Mutating a nanobody against Leptospirillum ThiS

The binder covered a surface of ThiS, a thiamine biosynthesis protein from Leptospirillum, built from short strands, a long acidic loop and the edge of a helix. Leucine and isoleucine side chains lay there among aspartates and glutamates.

Target sequence: MDPEIHLSIPHPERTLTVVNHQTGTTLHLKPVKTVQALLRVLGLTPETVLVIQEDALLCDDDPLDPERPVEVRPVISGGSRP

Starting nanobody sequence: QVQLQESGGGLVQAGGSLRLSCAASGTTISIYNVGWYRQAPGKERELVAGIKRSGGTAYADSVKSRFTISRDNAKNTVYLQMNSLKPEDTAVYYCAAGGSGGRRNSYWGQGTQVTVSS

Backbone model:
Amino acid sequence: MDPEIHLSIPHPERTLTVVNHQTGTTLHLKPVKTVQALLRVLGLTPETVLVIQEDALLCDDDPLDPERPVEVRPVISGGSRP
Amino acid sequence: QVQLQESGGGLVQAGGSLRLSCAASGTTISIYNVGWYRQAPGKERELVAGIKRSGGTAYADSVKSRFTISRDNAKNTVYLQMNSLKPEDTAVYYCAAGGSGGRRNSYWGQGTQVTVSS
């Protein structure tokens, strides 16, 4: 029996890396598996952002790969204001 | 089998305009998110503009207000209208389609060269 396996061998928590281009920040979040869940955690409205993973433009209901970085960019043409 | 074919590239003087086309065959383009990307020599490929399946659009800051992405479902084609072109817009431009039903970008065009002379 080796008590060190339980206490002294840390298992790093995996995090989802999110690059927010609106703020220029990188976040490390609890993993989520869908774009909708990510936006809920970030407090962002789906209409205001574009979500990108590995050159893919993800839809709000799409899954995402929590093992890969995700980028969030502001939507700048969603309004019709002059 | 899905194929994307870019066209409309070429040589243009600074301040000029070009309209790129991304024609799809083997599928209906409107079921995908579509992006225009560009890559200049020695640089990483970058997203220039995207159009979501739902119609929402976004642009890189470097092209905002000068470029417009649009889709014509009747022609099964996505466009990139590029106005007020600058030498730094010189690159190979690619379209890519994906993001329907949990798919990443699955299909890429071969690219079209855009060269902006000063």

Residues are numbered sequentially along each chain, not by an antibody scheme, and all mutations were in the binder. Every structure and outcome described here was a computational prediction, and none was measured in a laboratory.

At the start, framework Tyr37 and Arg45 held target Asp55, and framework Leu47 lay against target Ile52 and Leu57. CDR2 reached target Leu50, Asp60 and Ile76, while CDR3 met target Glu54 and Asp62. Each variant was made from the best design so far and compared with it.

1. The first variant changed Asn33 to Phe, Ala58 to Trp and Tyr59 to Thr, replacing residues that rested on target Leu57, Leu50 and Ile76, respectively. Its predicted affinity was lower than that of the starting design. No reliable pose emerged, so the contacts could not explain the loss or assign it to one mutation.

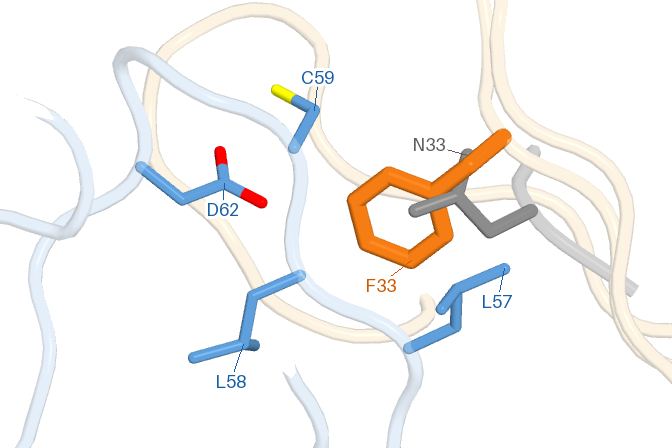
Asn33 to Phe beside target Leu57, Leu58, Cys59 and Asp62, with the old side chain in gray, the new one in orange and target residues in blue. Dashes in these pictures mark polar contacts in a single prediction; the description keeps to bonds found in a majority of the models.

2. Asn105 in CDR3, which only grazed target Ala56, was changed to Ala. The binder's modelled hold on the target was stronger, and this became the best design so far. Ala105 made no persistent contact with the target, so any benefit was presumably indirect, perhaps through the shape of the loop.

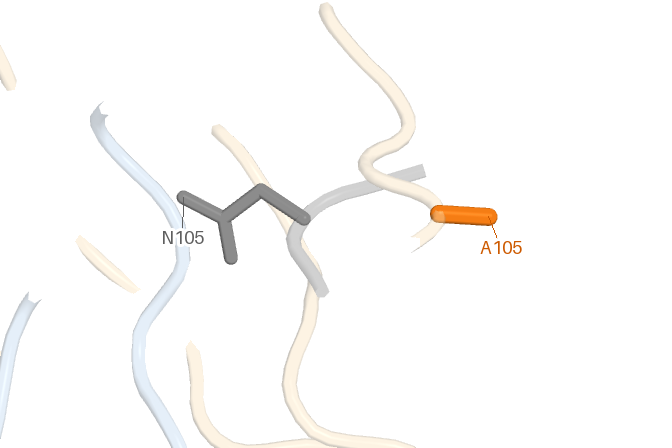
Asn105 to Ala, with the old binder laid onto the new pose and no target residue near enough to be drawn.

3. Gly101 to Glu altered a CDR3 residue whose backbone hydrogen-bonded to target Asp62. The change was predicted to reduce affinity. Glu101 found no steady partner and neighbouring Gly102 also lost its bond to Asp62, although Ala58 gained contact with target Val75. The loop may have needed glycine's flexibility here, and a carboxylate was probably unwelcome beside target Asp61 and Asp62.

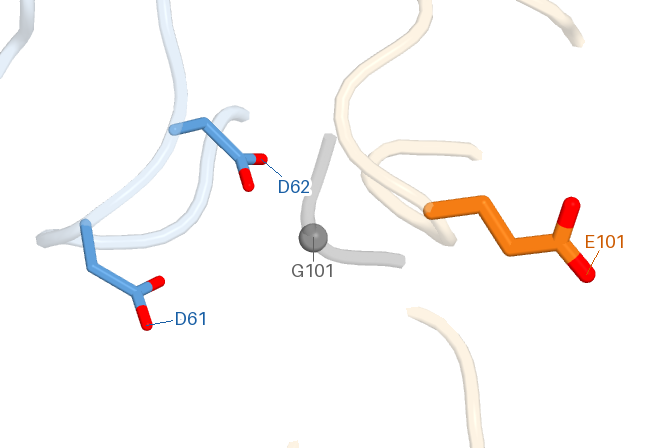
Gly101 to Glu near target Asp61 and Asp62.

4. Thr57 in CDR2 was changed to Ala. The threonine had made two hydrogen bonds to the backbone of target Ile76, one through its own backbone. The mutation seemed to leave predicted affinity about intact and was not carried forward. Ala57 kept the bond between backbones, suggesting that the threonine hydroxyl added little.

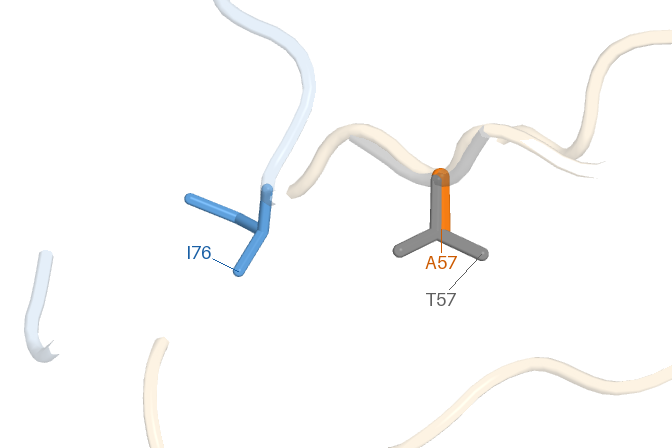
Thr57 to Ala beside target Ile76.

5. Asn33 to Asp put a charge on a CDR1 residue that lay against target Leu57 and hydrogen-bonded to the backbones of Leu57 and Leu58. The predicted complex was looser. Asp33 still touched Leu57 but made neither bond, probably because a carboxylate cannot donate hydrogen bonds as an amide does. Lys52 also lost its salt bridge to target Asp60, while Arg104 gained contact with target Pro63.

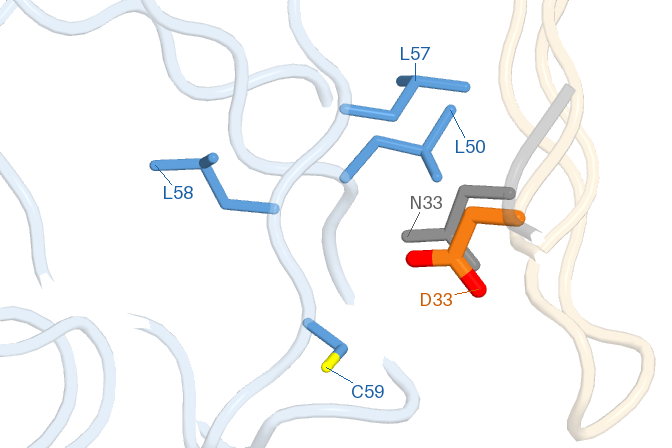
Asn33 to Asp among target Leu50, Leu57, Leu58 and Cys59.

6. The same Asn33, bonded to the backbones of target Leu57 and Leu58, was next changed to Trp. Computed affinity was far lower than that of the best design so far. The binder could not be placed with confidence; plausibly the two fused rings were too large for the site.

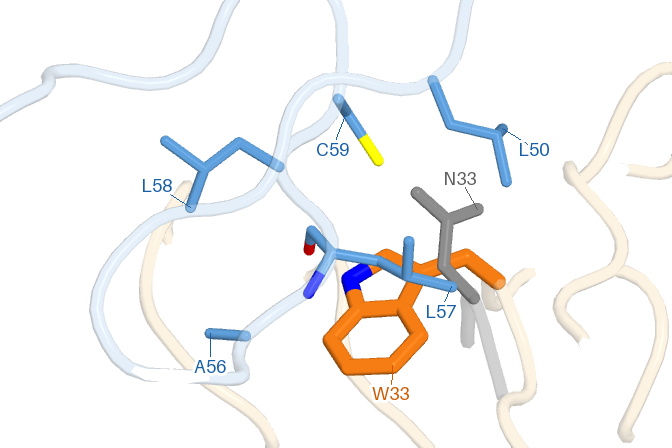
Asn33 to Trp with target Leu50, Ala56, Leu57, Leu58 and Cys59.

7. This variant combined Gly35 to Arg, Arg53 to Gly and Thr57 to Ile. Gly35 had brushed target Leu57, Arg53 had rested on target Cys59, and Thr57 had bonded to the backbone of target Ile76. The predicted hold was much weaker, and no dependable pose remained. Crowding by Arg35 was one possible cause, but the three effects could not be separated.

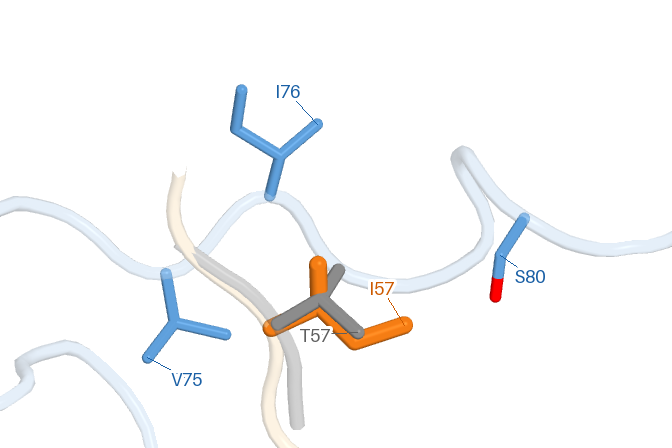
Thr57 to Ile near target Val75, Ile76 and Ser80.

8. Lys52 to Gln, Gly99 to Arg and Gly101 to Ser were made together. Lys52 had bonded to the backbones of target Pro46 and Val49 and paired with Asp60, while the glycine backbones had bonded to target Leu57 and Asp62, respectively. The combination was computed to reduce affinity. Gln52 kept the backbone bonds and met target Leu50 but lacked the salt bridge, and Arg99, Ser101 and Gly102 made none of the glycines' former bonds. New salt bridges from Arg53 to target Asp60 and Arg103 to target Asp65 apparently did not compensate.

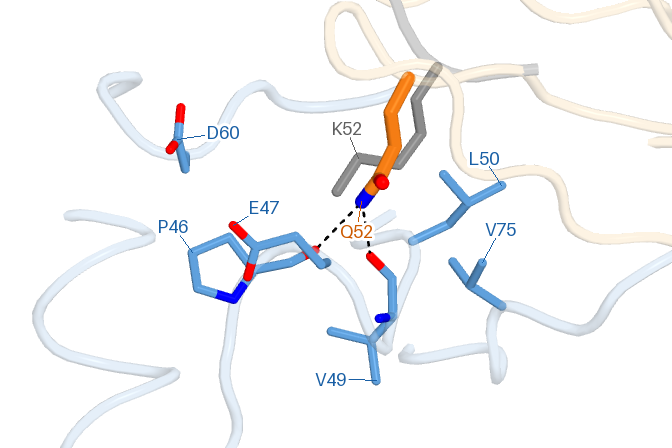
Lys52 to Gln with target Pro46, Glu47, Val49, Leu50, Asp60 and Val75.

9. Asn33 to Ser was combined with Arg103 to Leu and Arg104 to Leu. Asn33 had bonded to target Leu57 and Leu58, Arg103 had skimmed target Asp62, and Arg104 had engaged target Gln53 and Glu54. The mutations seemed to diminish predicted affinity greatly, leaving no trustworthy pose. Removing two positive charges opposite an acidic loop may have contributed, as may shortening residue 33.

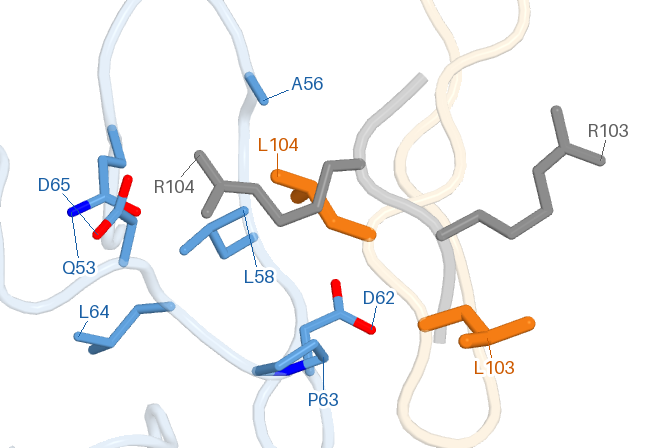
Arg103 to Leu and Arg104 to Leu near target Gln53, Ala56, Leu58 and Asp62 through Asp65.

10. The next variant carried Lys52 to Arg, Tyr59 to Ser and Gly102 to Ile. Lys52 had bonded to target Pro46, Val49 and Asp60, Tyr59 had covered target Ile76, and Gly102 had bonded to target Asp62. The modelled complex was looser. Arg52 preserved the lysine's interactions and added target Leu50, but Ser59 scarcely reached Ile76 and Ile102 had no lasting contact, making these two the likelier causes. Leu47 also left target Leu57, and Arg104 lost its salt bridge to target Glu54.

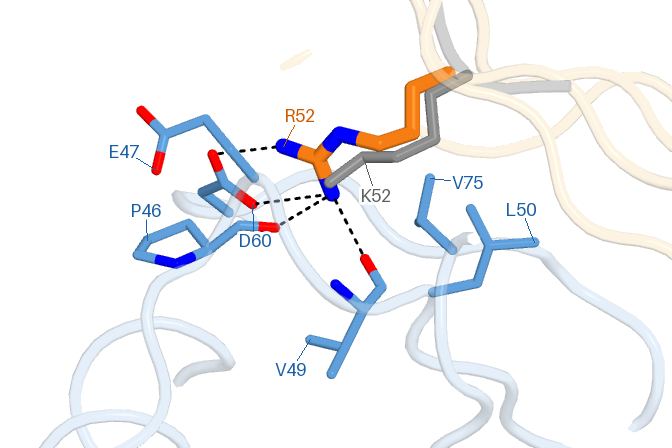
Lys52 to Arg with target Pro46, Glu47, Val49, Leu50, Asp60 and Val75.

11. Gly35, in slight contact with target Leu57, was changed to Asn. Predicted affinity was far lower, and the binder had no well-defined pose. Together with variant 7, this suggested that there was little room for a side chain opposite Leu57.

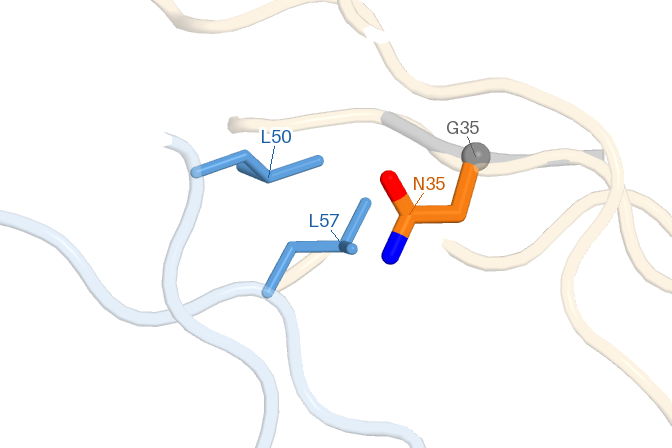
Gly35 to Asn near target Leu50 and Leu57, with the variant laid onto the earlier design's pose.

12. Lys52 to Leu removed the amine that bonded to the backbones of target Pro46 and Val49 and paired with Asp60. The predicted hold was stronger, making this the best design so far. Leu52 nestled against target Glu47, Val49, Leu50 and Val75, while Arg53 took over the salt bridge to Asp60 and Arg104 met target Pro63. This largely nonpolar patch probably suited leucine better than a partly buried charge, even though Asn33 and Leu47 lost their contacts with target Leu57.

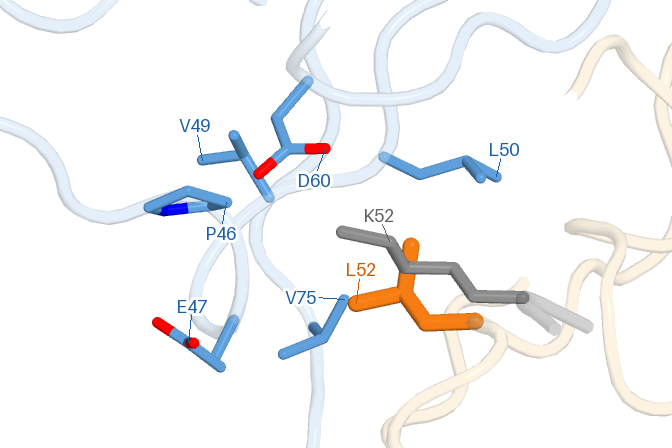
Lys52 to Leu with target Pro46, Glu47, Val49, Leu50, Asp60 and Val75.

13. Gly56 in CDR2, lightly touching target Val75 and Ile76, was changed to Arg. This was predicted to reduce affinity sharply. Arg56 reached target Pro46, Glu47 and Ser80, but Leu52 came away from target Glu47, Val49 and Val75. The added bulk probably displaced the loop from the patch that the leucine had filled.

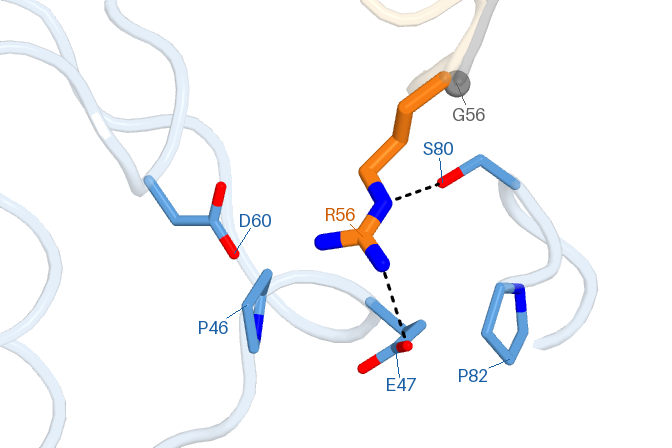
Gly56 to Arg near target Pro46, Glu47, Asp60, Ser80 and Pro82, with the old binder laid onto the new pose.

14. Asn33 to Val, Gly56 to Leu and Gly102 to Ser were tested together. Asn33 by then lay against target Leu50 and Cys59 and bonded to the Leu58 backbone; Gly56 grazed target Val75 and Ile76, and Gly102 grazed target Asp61 through Pro63. Computed affinity was greatly diminished. Val33 touched only target Leu57, Leu56 rested on Val75, and Ser102 made only faint contacts. Leu52 lost target Val49 and Arg104 lost its bond to target Gln53 and its packing on Leu58, suggesting a wider shift that could not be traced to one mutation.

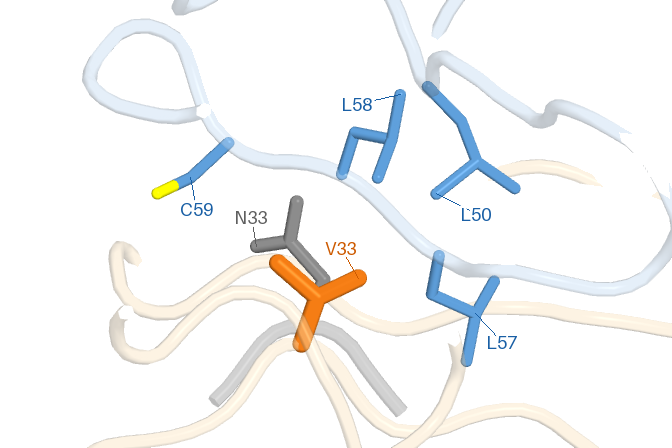
Asn33 to Val among target Leu50, Leu57, Leu58 and Cys59.

15. Asn33 to Ser was then made alone, replacing the side chain that met target Leu50, Leu58 and Cys59. The predicted complex was much looser. Ser33 touched only target Leu57 and was probably too short to span the site. Leu47 gained target Leu50, but Tyr37 no longer packed against target Asp55, and Arg104 suffered the same losses as in variant 14.

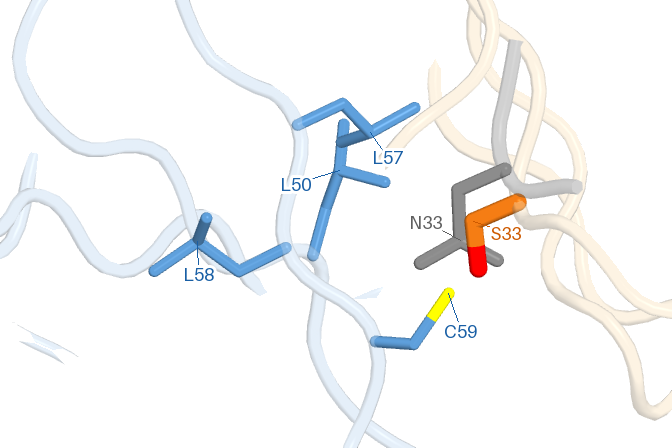
Asn33 to Ser among target Leu50, Leu57, Leu58 and Cys59.

16. This variant changed Asn33 to His, Ser54 to Tyr and Gly98 to Phe. Asn33 had contacted target Leu50, Leu58 and Cys59, whereas Ser54 had only brushed target Glu47, and Gly98 target Leu57 and Cys59. Predicted affinity was higher, and this became the best design so far. His33 lay against target Leu57 and Cys59, Tyr54 covered target Pro46 and Glu47 and hydrogen-bonded to Asp60, and Phe98 rested on target Ala56 and Leu57. Leu47 regained Leu57, Ser100 met Cys59 and Gly101 bonded to target Asp61, while Leu52, Arg53 and Arg104 each gave up a contact. The rings probably filled underused space, although none was tested alone.

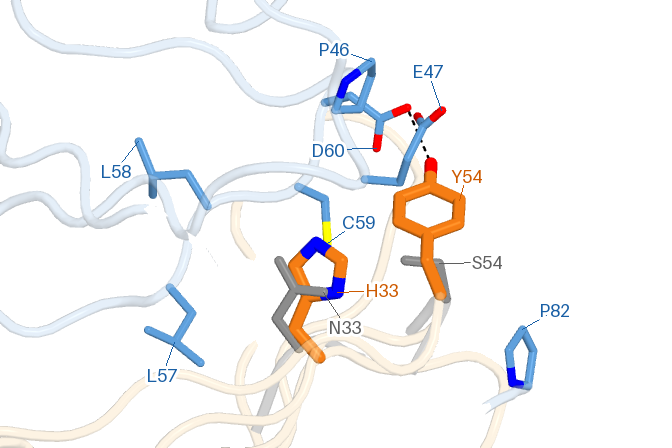
Asn33 to His and Ser54 to Tyr with target Pro46, Glu47, Leu57, Leu58, Cys59, Asp60 and Pro82.

17. His33 to Ile, Leu52 to Val and Gly99 to Tyr were combined. His33 had rested on target Leu57 and Cys59, Leu52 on target Glu47, Leu50 and Val75, and Gly99 had grazed target Cys59 and Asp62. The modelled hold was far weaker. Ile33 kept both contacts, but Val52 reached only Leu50 and Tyr99 hardly touched Cys59. Ser100 gained a bond to Asp62, whereas Tyr54, Ala58 and Gly101 lost interactions with target Asp60, Arg73 and Asp61, respectively. Valine may have been too short, though the other mutations could share the responsibility.

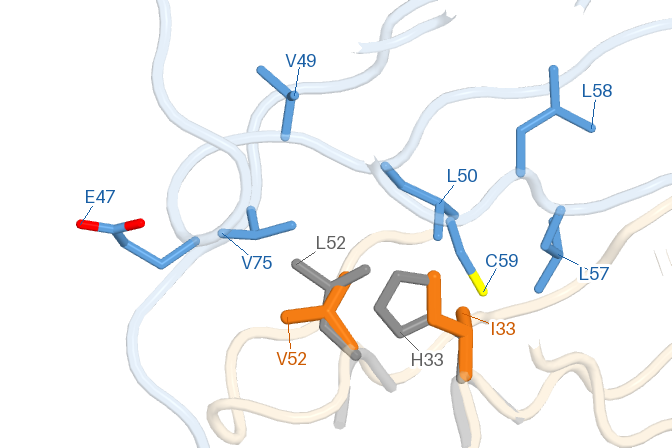
Leu52 to Val and His33 to Ile with target Glu47, Val49, Leu50, Leu57, Leu58, Cys59 and Val75.

The best design overall was variant 16, which carried Asn33 to His, Lys52 to Leu, Ser54 to Tyr, Gly98 to Phe and Asn105 to Ala. Its interface was modelled with confidence, and its predicted binding was far better than that of the starting design.

Final nanobody sequence: QVQLQESGGGLVQAGGSLRLSCAASGTTISIYHVGWYRQAPGKERELVAGILRYGGTAYADSVKSRFTISRDNAKNTVYLQMNSLKPEDTAVYYCAAFGSGGRRASYWGQGTQVTVSS

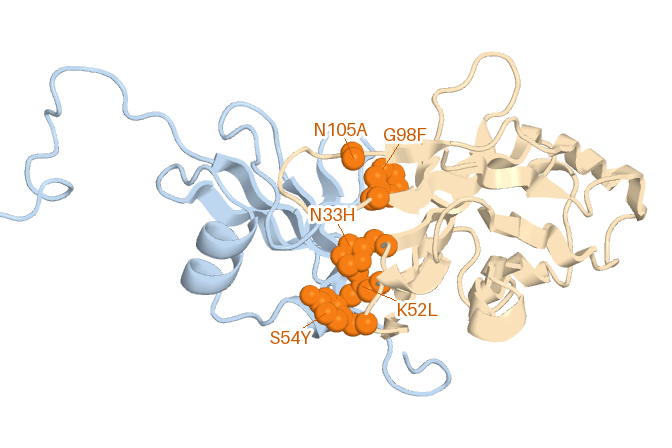
The whole final complex, with the target in pale blue, the binder in pale orange and the side chains that differ from the start as orange spheres.

Overall, the predictions favored a binder that covered the target's nonpolar patches and offered hydrogen bonds or positive charge to the acids around them. Target Leu57 was enclosed by His33, Leu47 and Phe98, and target Leu50 and Val75 suited a leucine at binder position 52. Tyr54 and Arg53 shared target Asp60, Tyr59 covered target Ile76, and position 57 seemed to need only its backbone. Tyr37 and Arg45, never varied, held target Asp55, while Arg104 lay along target Gln53, Leu58, Asp62 and Pro63.

At binder position 33 the predictions favored a medium-sized polar side chain, Asn or, alongside Tyr54 and Phe98, His; Ser, Asp and Trp each weakened predicted binding. They also argued against replacing Gly35, Gly56 or Gly101 and, less directly, against replacing Gly99 or Gly102 or removing the CDR3 arginines that faced the target's acidic loop.